Client: A glutamate on a helix of the DUF6879 domain-containing protein marks the site my nanobody is meant to bind.

The target is: MFESFQRTISEHLDRPSYHEDFRRHYESGIRFLKKLERGQNFKERGFPSWEAFAAGEWDRALSLIEEKREIYAGQFQKAAELGILERRLRVVQFPVTPYVQWELFVLRLRVELGDNIRVMDARKISDIEADHLVPEVVILGDEVMYEVVYDEDGNAAGANRIADQGAIEETSAGFDALYRRGEDFAEFFNREIAPLDPPMVVH

The starting nanobody is: EVQLVESGGGVVQPGGSLRLSCVASRINLRYTSVAWYRQTPGNQRDWLATISVTGYTIYADSVKGRFTVSRDNAKNTVYLQMNSLRPEDTALYYCRDFVQGYWGQGTLVTVSS

Modelled complex:
């Protein structure tokens, strides 16, 4: 399914270069953005809600998510104005990690404001993942895709930029196939996330 | 295959009202955002309004206060209520889903005296 992704040539971009390259392509007339998210634990240093979550301050973490409402609403309005279809597939392992439990509250606000997010149970794709996990990738139309990179400690470390058209087409088709199999976000959230006690964070 | 069908267009005088409908087949609109656009000849499609899966709505400044988007999930339908219509609202009106990005065929609205 993601064979070309595994063997394709890429160019590493540091975080500032990644953000500038992404912005340029996002505003270039692309028709869709596809995000496949596989990691179960990231560090989102500098994001106040994540910082509160990591400090064990659950109620404050949730409150700080709401402060993003206007920012997210503005982002999805811009996508609509540009004609960009934004979709995300979030792969979840069980038991649900504290990070994924927190992150899905962030994603709930994004869905409320117009994001199109589905959830994939990692056990349903074990055959596809026999040799490699599905990629951590953001696809901007048919122009470029980025393998999002995290270091050994889980900190953001830029992205590997991929411009090979064959690899982009195959990876994009793989995303579409998995997205069609994905579960509706609200149904997953209400069943698997909402009933959980606040997460236990280990310092 | 997914189909979106717009209807409810027609000829109306300035200050009048119309309600457009977007009916889908082979896709459940309950699980997707839906947006309305319009296009005049020789121009790009202009975004008008979006309704999210939870019912959150956003509008372009040009139609805010005059147009209202709504959904009826039981009928698999999204509506655009257009009030206080002006000659510059004359256009072909489209709906679009956010799962596959399909466009409907469009419904023509003409505002003239």

Consultant: That is target E112, numbering each chain sequentially rather than by an antibody scheme. All structures here are predicted, and every binding outcome is computed from them, not measured.

Client: In the binder's CDR2, T54 rests against target E112 and hydrogen bonds to its backbone. Might T54D make this a weaker binder?

Consultant: Yes, far weaker in the prediction, with no reliable placement on the target. Aspartate probably brings a negative charge too close to the glutamate.

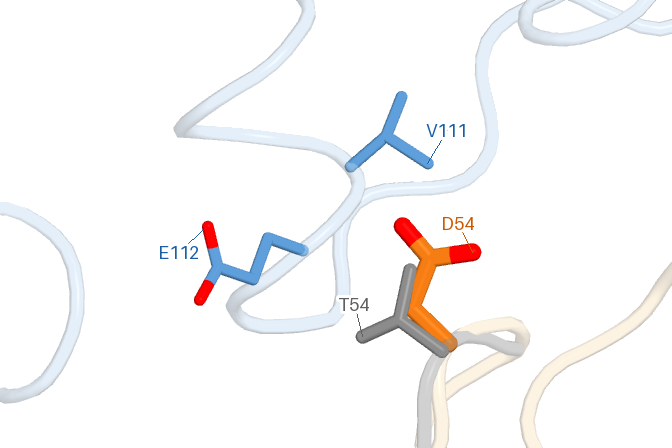
T54D beside target V111 and E112, with the old side chain gray, the new one orange and target residues blue. Here and below, any dashes link polar atoms that lie close in one sampled model; the text follows the consensus of the predictions, so the two can differ.

Client: Binder I58, also in CDR2, leans on target Q77. Tell me whether I58N leaves binding better or worse.

Consultant: Far worse, as modelled. No convincing complex forms, perhaps because the polar amide cannot replace isoleucine's hydrophobic packing against the helix.

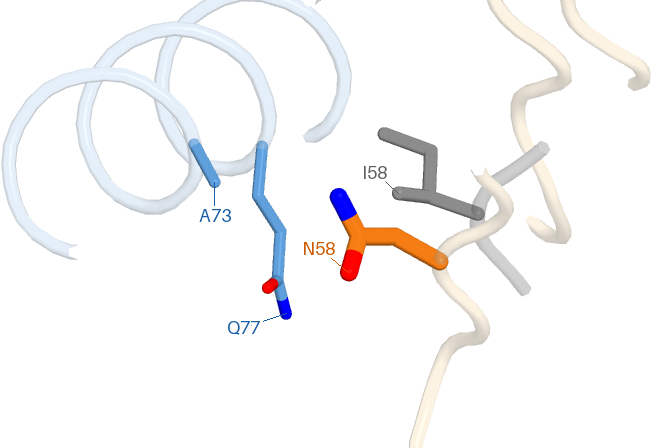
I58N with target A73 and Q77.

Client: Binder S52 in CDR2 hydrogen bonds to the backbone of target E112. Does S52T bring stronger binding?

Consultant: Yes, stronger binding is predicted, and this mutant becomes the working design. Threonine keeps the bond and nestles against target E112, L113 and G114, so its extra methyl probably fills a small gap. Elsewhere, binder F98 gains a backbone hydrogen bond to target N116, while binder S33 loses its bond to target G114.

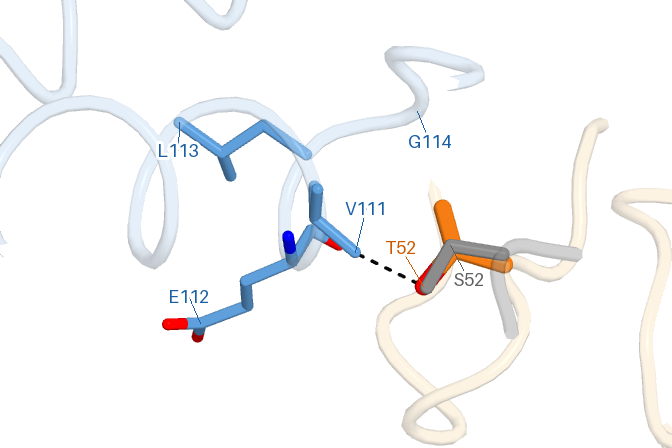
S52T with target E112, L113 and G114.

Client: In CDR3, F98 has that bond and lies against target L85, while V99 grazes target L85 and R87. Do F98N and V99I together weaken binding?

Consultant: Predicted binding is no weaker, just about equivalent, so neither is kept. N98 retains both contacts, suggesting that the ring is dispensable. I99 adds a backbone hydrogen bond to target R87 and contact with target N116, without a net gain for the pair.

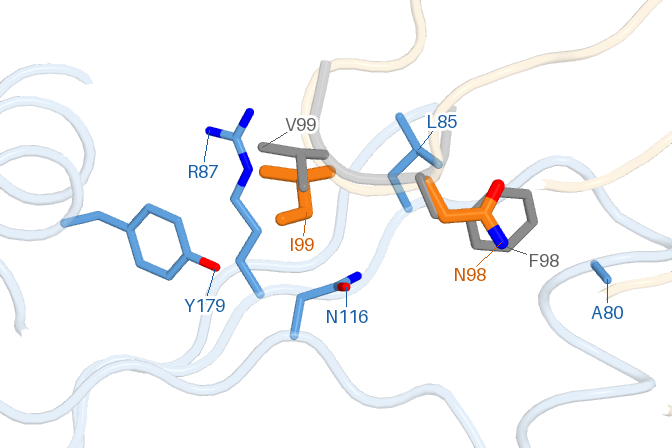
F98N and V99I with target L85, R87 and N116.

Client: Take F98 again, with G101, a CDR3 residue that skims target L85. Is binding better or worse with F98E and G101A?

Consultant: Much worse by computation, with no dependable pose. A charge near the target's leucine could be costly, as could a methyl where glycine sat, and this mutant cannot separate them.

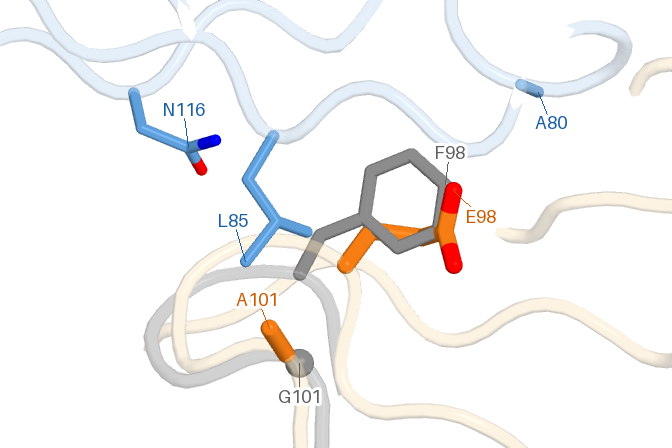
F98E and G101A laid onto the earlier pose, near target A80, L85 and N116.

Client: Binder T54 sits against target E112, and binder I58 against target Q77. Does T54V with I58L strengthen binding?

Consultant: No, predicted binding weakens. V54 still meets target E112, but L58 only brushes target A73, Q77 and L113. Leucine's different branching may fit less snugly, though losing the hydroxyl at 54 could also matter.

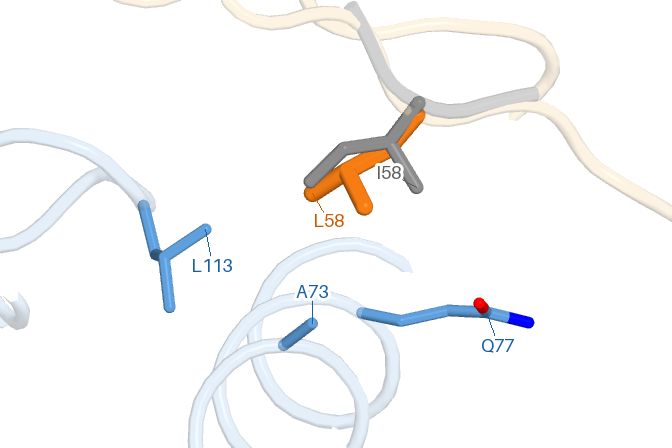
I58L with target A73, Q77 and L113.

Client: Binder T52 fits against target E112 through G114 and bonds to the backbone there. I wonder whether T52R makes a weaker binder.

Consultant: Yes, it is expected to be far weaker, and its placement becomes uncertain. Arginine might seem a partner for the glutamate, but it is probably too long for a spot so close to the target's main chain.

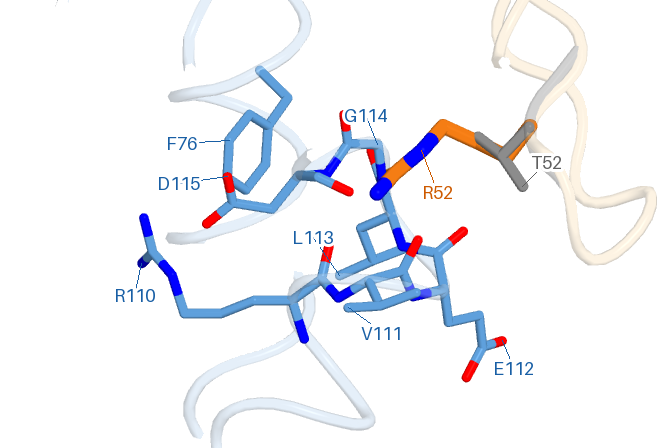
T52R laid onto the earlier pose, near target F76 and R110 through D115.

Client: With T52 in that same niche and V99 just reaching target L85 and R87, do T52K and V99S leave binding better or worse?

Consultant: Far worse in the model, with no trustworthy complex. Lysine plausibly shares arginine's size problem, although the serine may contribute. The working design still carries only S52T.

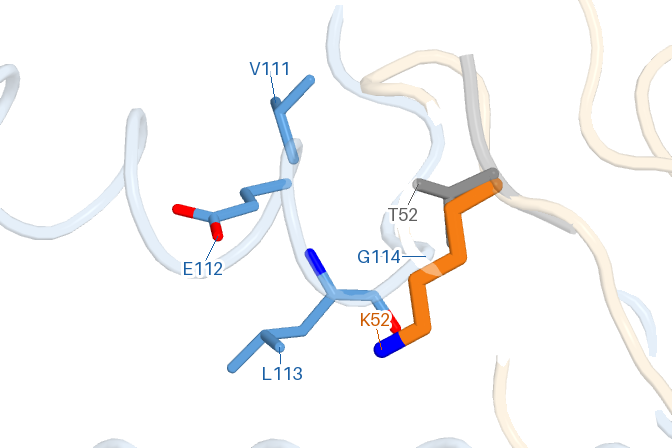
T52K laid onto the earlier pose, near target V111 through G114.

Client: Binder F98 touches target L85 and bonds through its backbone to target N116. Does F98Q give stronger binding?

Consultant: Yes, far stronger binding is predicted, and F98Q joins the working design. Glutamine keeps the backbone bond but drops the packing on target L85 in this model, while binder V99 settles against target N116 and Y179. A slimmer, flexible side chain may let the loop seat better, though the contacts do not fully explain so large a gain.

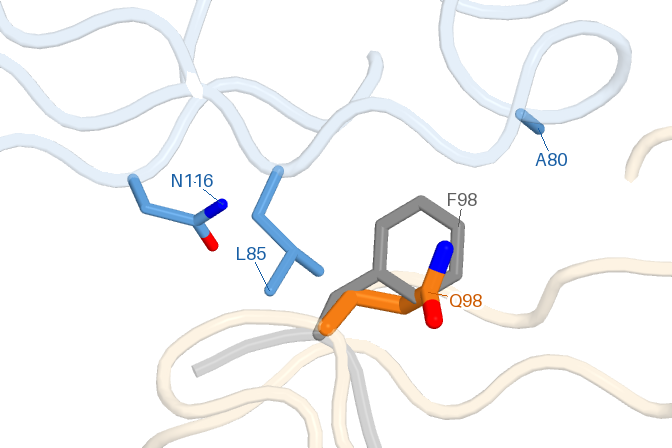
F98Q with target A80, L85 and N116.

Client: Binder Y56 in CDR2 covers target E112 and L113, and binder G101 lightly touches target L85. Would Y56R with G101S weaken binding?

Consultant: Yes, greatly, according to the prediction, which finds no secure pose. Losing the flat ring or the glycine's flexibility could each be responsible.

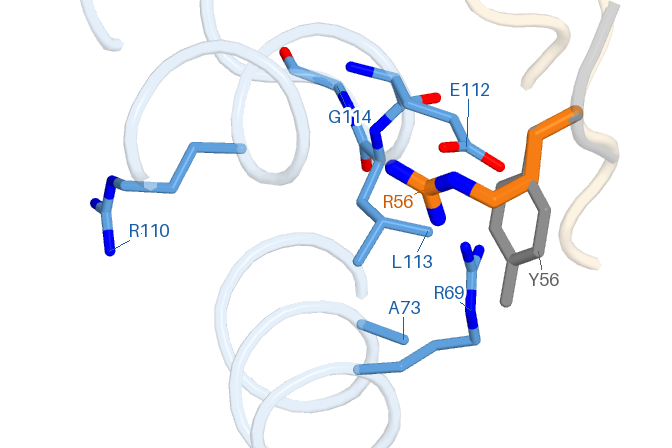
Y56R laid onto the earlier pose, near target R69, E112 and L113.

Client: In CDR1, Y31 rests on target D184 and hydrogen bonds to target E187. Is binding better or worse with Y31I plus Y56M, which replaces the ring over target E112 and L113?

Consultant: Predicted binding is much worse, and no clear arrangement emerges. Aliphatic side chains may be poor replacements for these tyrosines, but neither substitution can be blamed alone.

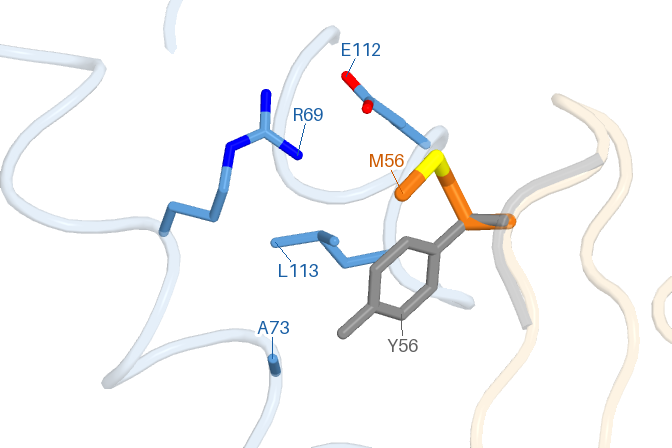
Y56M laid onto the earlier pose, near target R69, A73, E112 and L113.

Client: Binder V53 in CDR2 hardly reaches target V111. Does V53L bring stronger binding?

Consultant: No, computed binding weakens sharply. Leucine makes no more contact than valine. Binder Y31 loses its bond to target E187, binder R96 approaches the like-charged target R31, and binder V99 leaves target Y179 while gaining a backbone bond to target R87. The extra bulk may shift the whole nanobody, though these changes do not clearly account for the size of the loss.

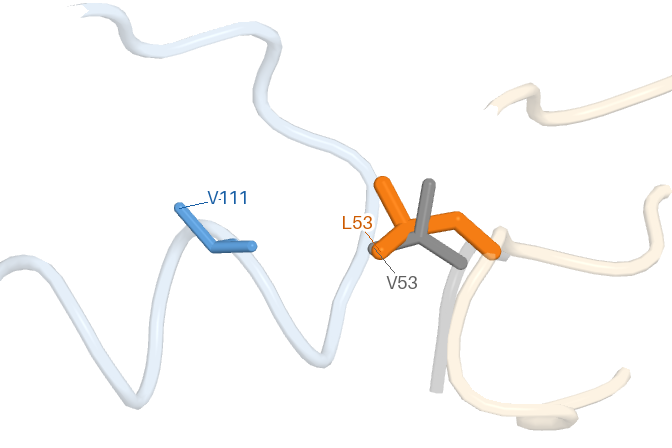
V53L with target V111.

Client: Binder V99 now contacts target R87, N116 and Y179, while its neighbor Q100 grazes target L85 and R87. Might V99L with Q100E make a weaker binder?

Consultant: Not weaker; it is predicted to be stronger, and both enter the working design. L99 packs against target N116 and Y179 and makes a backbone hydrogen bond to target R87, with which E100 forms a salt bridge. Together these apparently outweigh binder Y31 losing its contacts with target D184 and E187, though the credit cannot be divided.

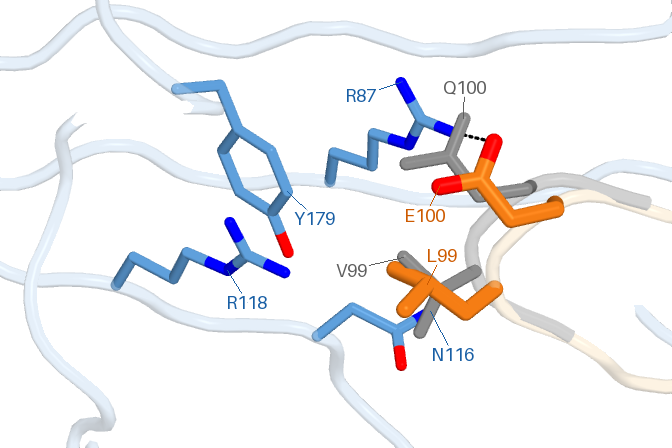
V99L and Q100E with target R87, N116, R118 and Y179.

Client: Binder G101 still only skims target L85. Tell me whether G101F leaves binding better or worse.

Consultant: Far worse, as predicted, with no reliable pose. There may be no room for a ring, or the loop may need a backbone shape that glycine allows. Either would fit the losses in the mutants carrying alanine or serine here.

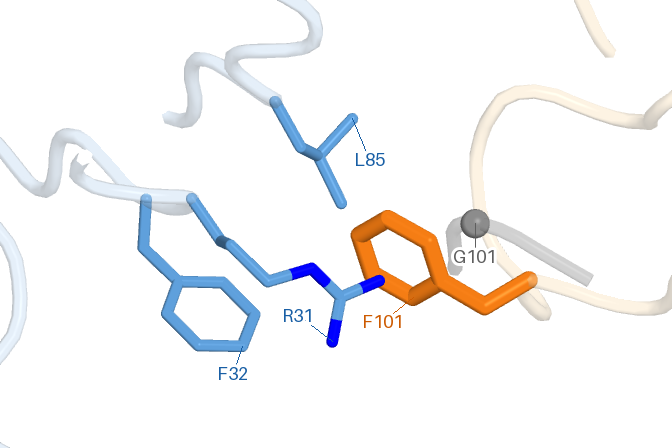
G101F with target R31, F32 and L85.

Client: Binder T52 and Y56 both press on target E112 and L113, with T52 also bonding to the backbone. Do T52R and Y56S strengthen binding?

Consultant: No, modelled binding falls steeply, without a credible complex. Shrinking the nearby tyrosine does not rescue arginine and probably removes useful packing too.

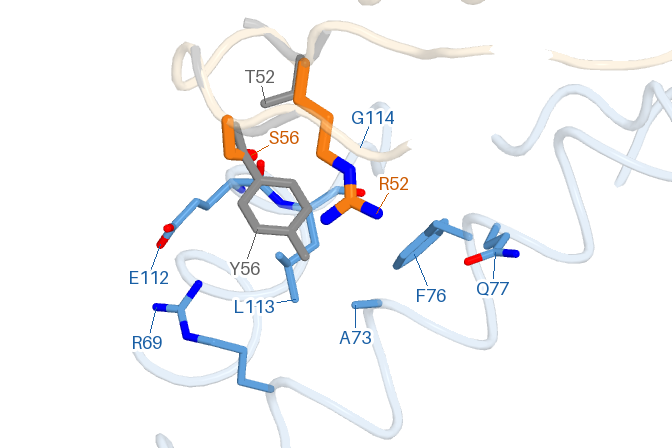
T52R and Y56S laid onto the earlier pose, near target F76, E112, L113 and G114.

Client: Binder S33 in CDR1 has only a glancing contact with target G114. Does S33N make binding weaker?

Consultant: No, it is roughly equivalent in the prediction, so serine stays. Asparagine hydrogen bonds to the backbone of target G114, but binder T52 loses its packing there, and the effects may cancel.

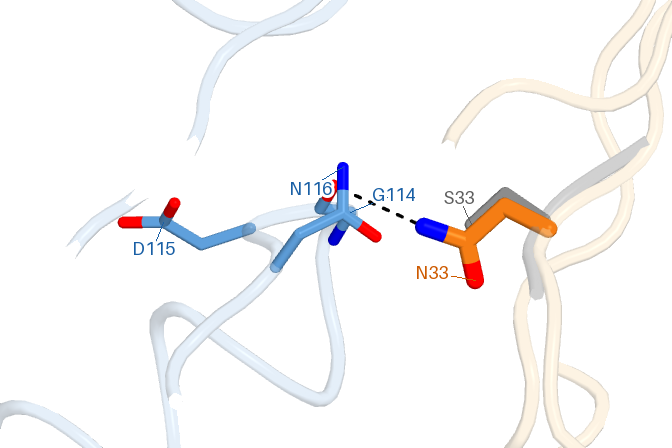
S33N with target G114, D115 and N116.

Client: Binder Y59 in CDR2 brushes target Q77. Does Y59R bring stronger binding?

Consultant: No, expected binding about matches the working design, which is unchanged. Arginine makes no steady contact with the target, suggesting that this position is peripheral.

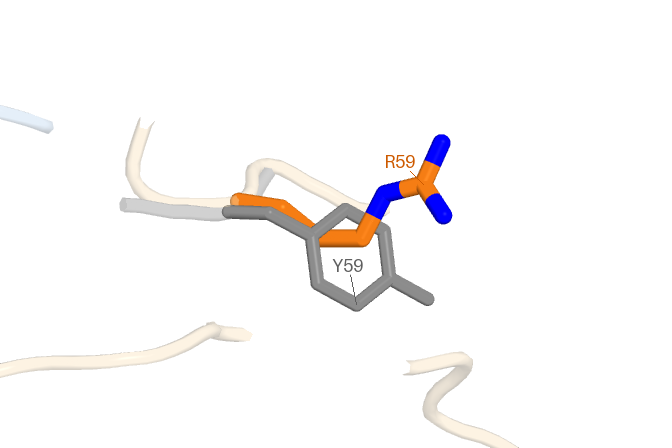
Y59R, with no target residue close enough to be drawn.

Client: Which design comes out best overall?

Consultant: The one carrying S52T, F98Q, V99L and Q100E, which has a confidently modelled interface and is predicted to bind far better than the start.

Its sequence is: EVQLVESGGGVVQPGGSLRLSCVASRINLRYTSVAWYRQTPGNQRDWLATITVTGYTIYADSVKGRFTVSRDNAKNTVYLQMNSLRPEDTALYYCRDQLEGYWGQGTLVTVSS

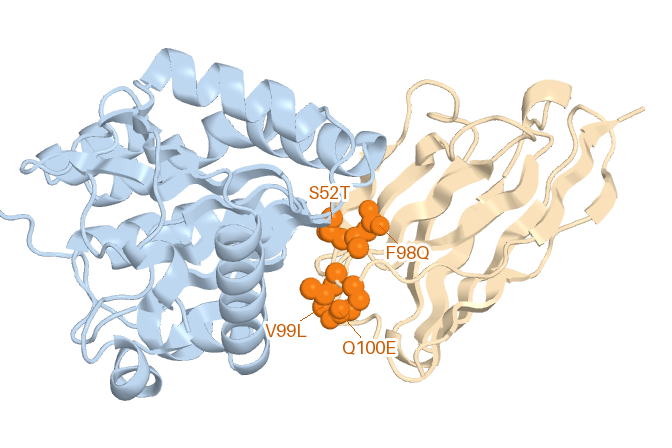
The whole final complex, with the target pale blue, the binder pale orange and side chains that differ from the start as orange spheres.

Client: So what does this target want from a binder?

Consultant: Around target E112 through G114, the predictions favor a compact, uncharged CDR2. Threonines at binder 52 and 54 hydrogen bond to the target's backbone, tyrosine at 56 lies alongside, and isoleucine at 58 meets target Q77. Framework Y37 and W47 also engage the target helix around A80, though no mutant tests them.

In CDR3, they favor glutamine at 98 beside target L85 and N116, then leucine at 99 against target N116 and Y179, paired with glutamate at 100 facing target R87. Binder R96, also untested, bonds to the backbone of target G83.

The predictions argue against long, positive side chains at binder 52, aspartate at 54 and asparagine at 58. They also favor keeping binder V53 and G101: a residue that scarcely touches the target does not necessarily have room to grow.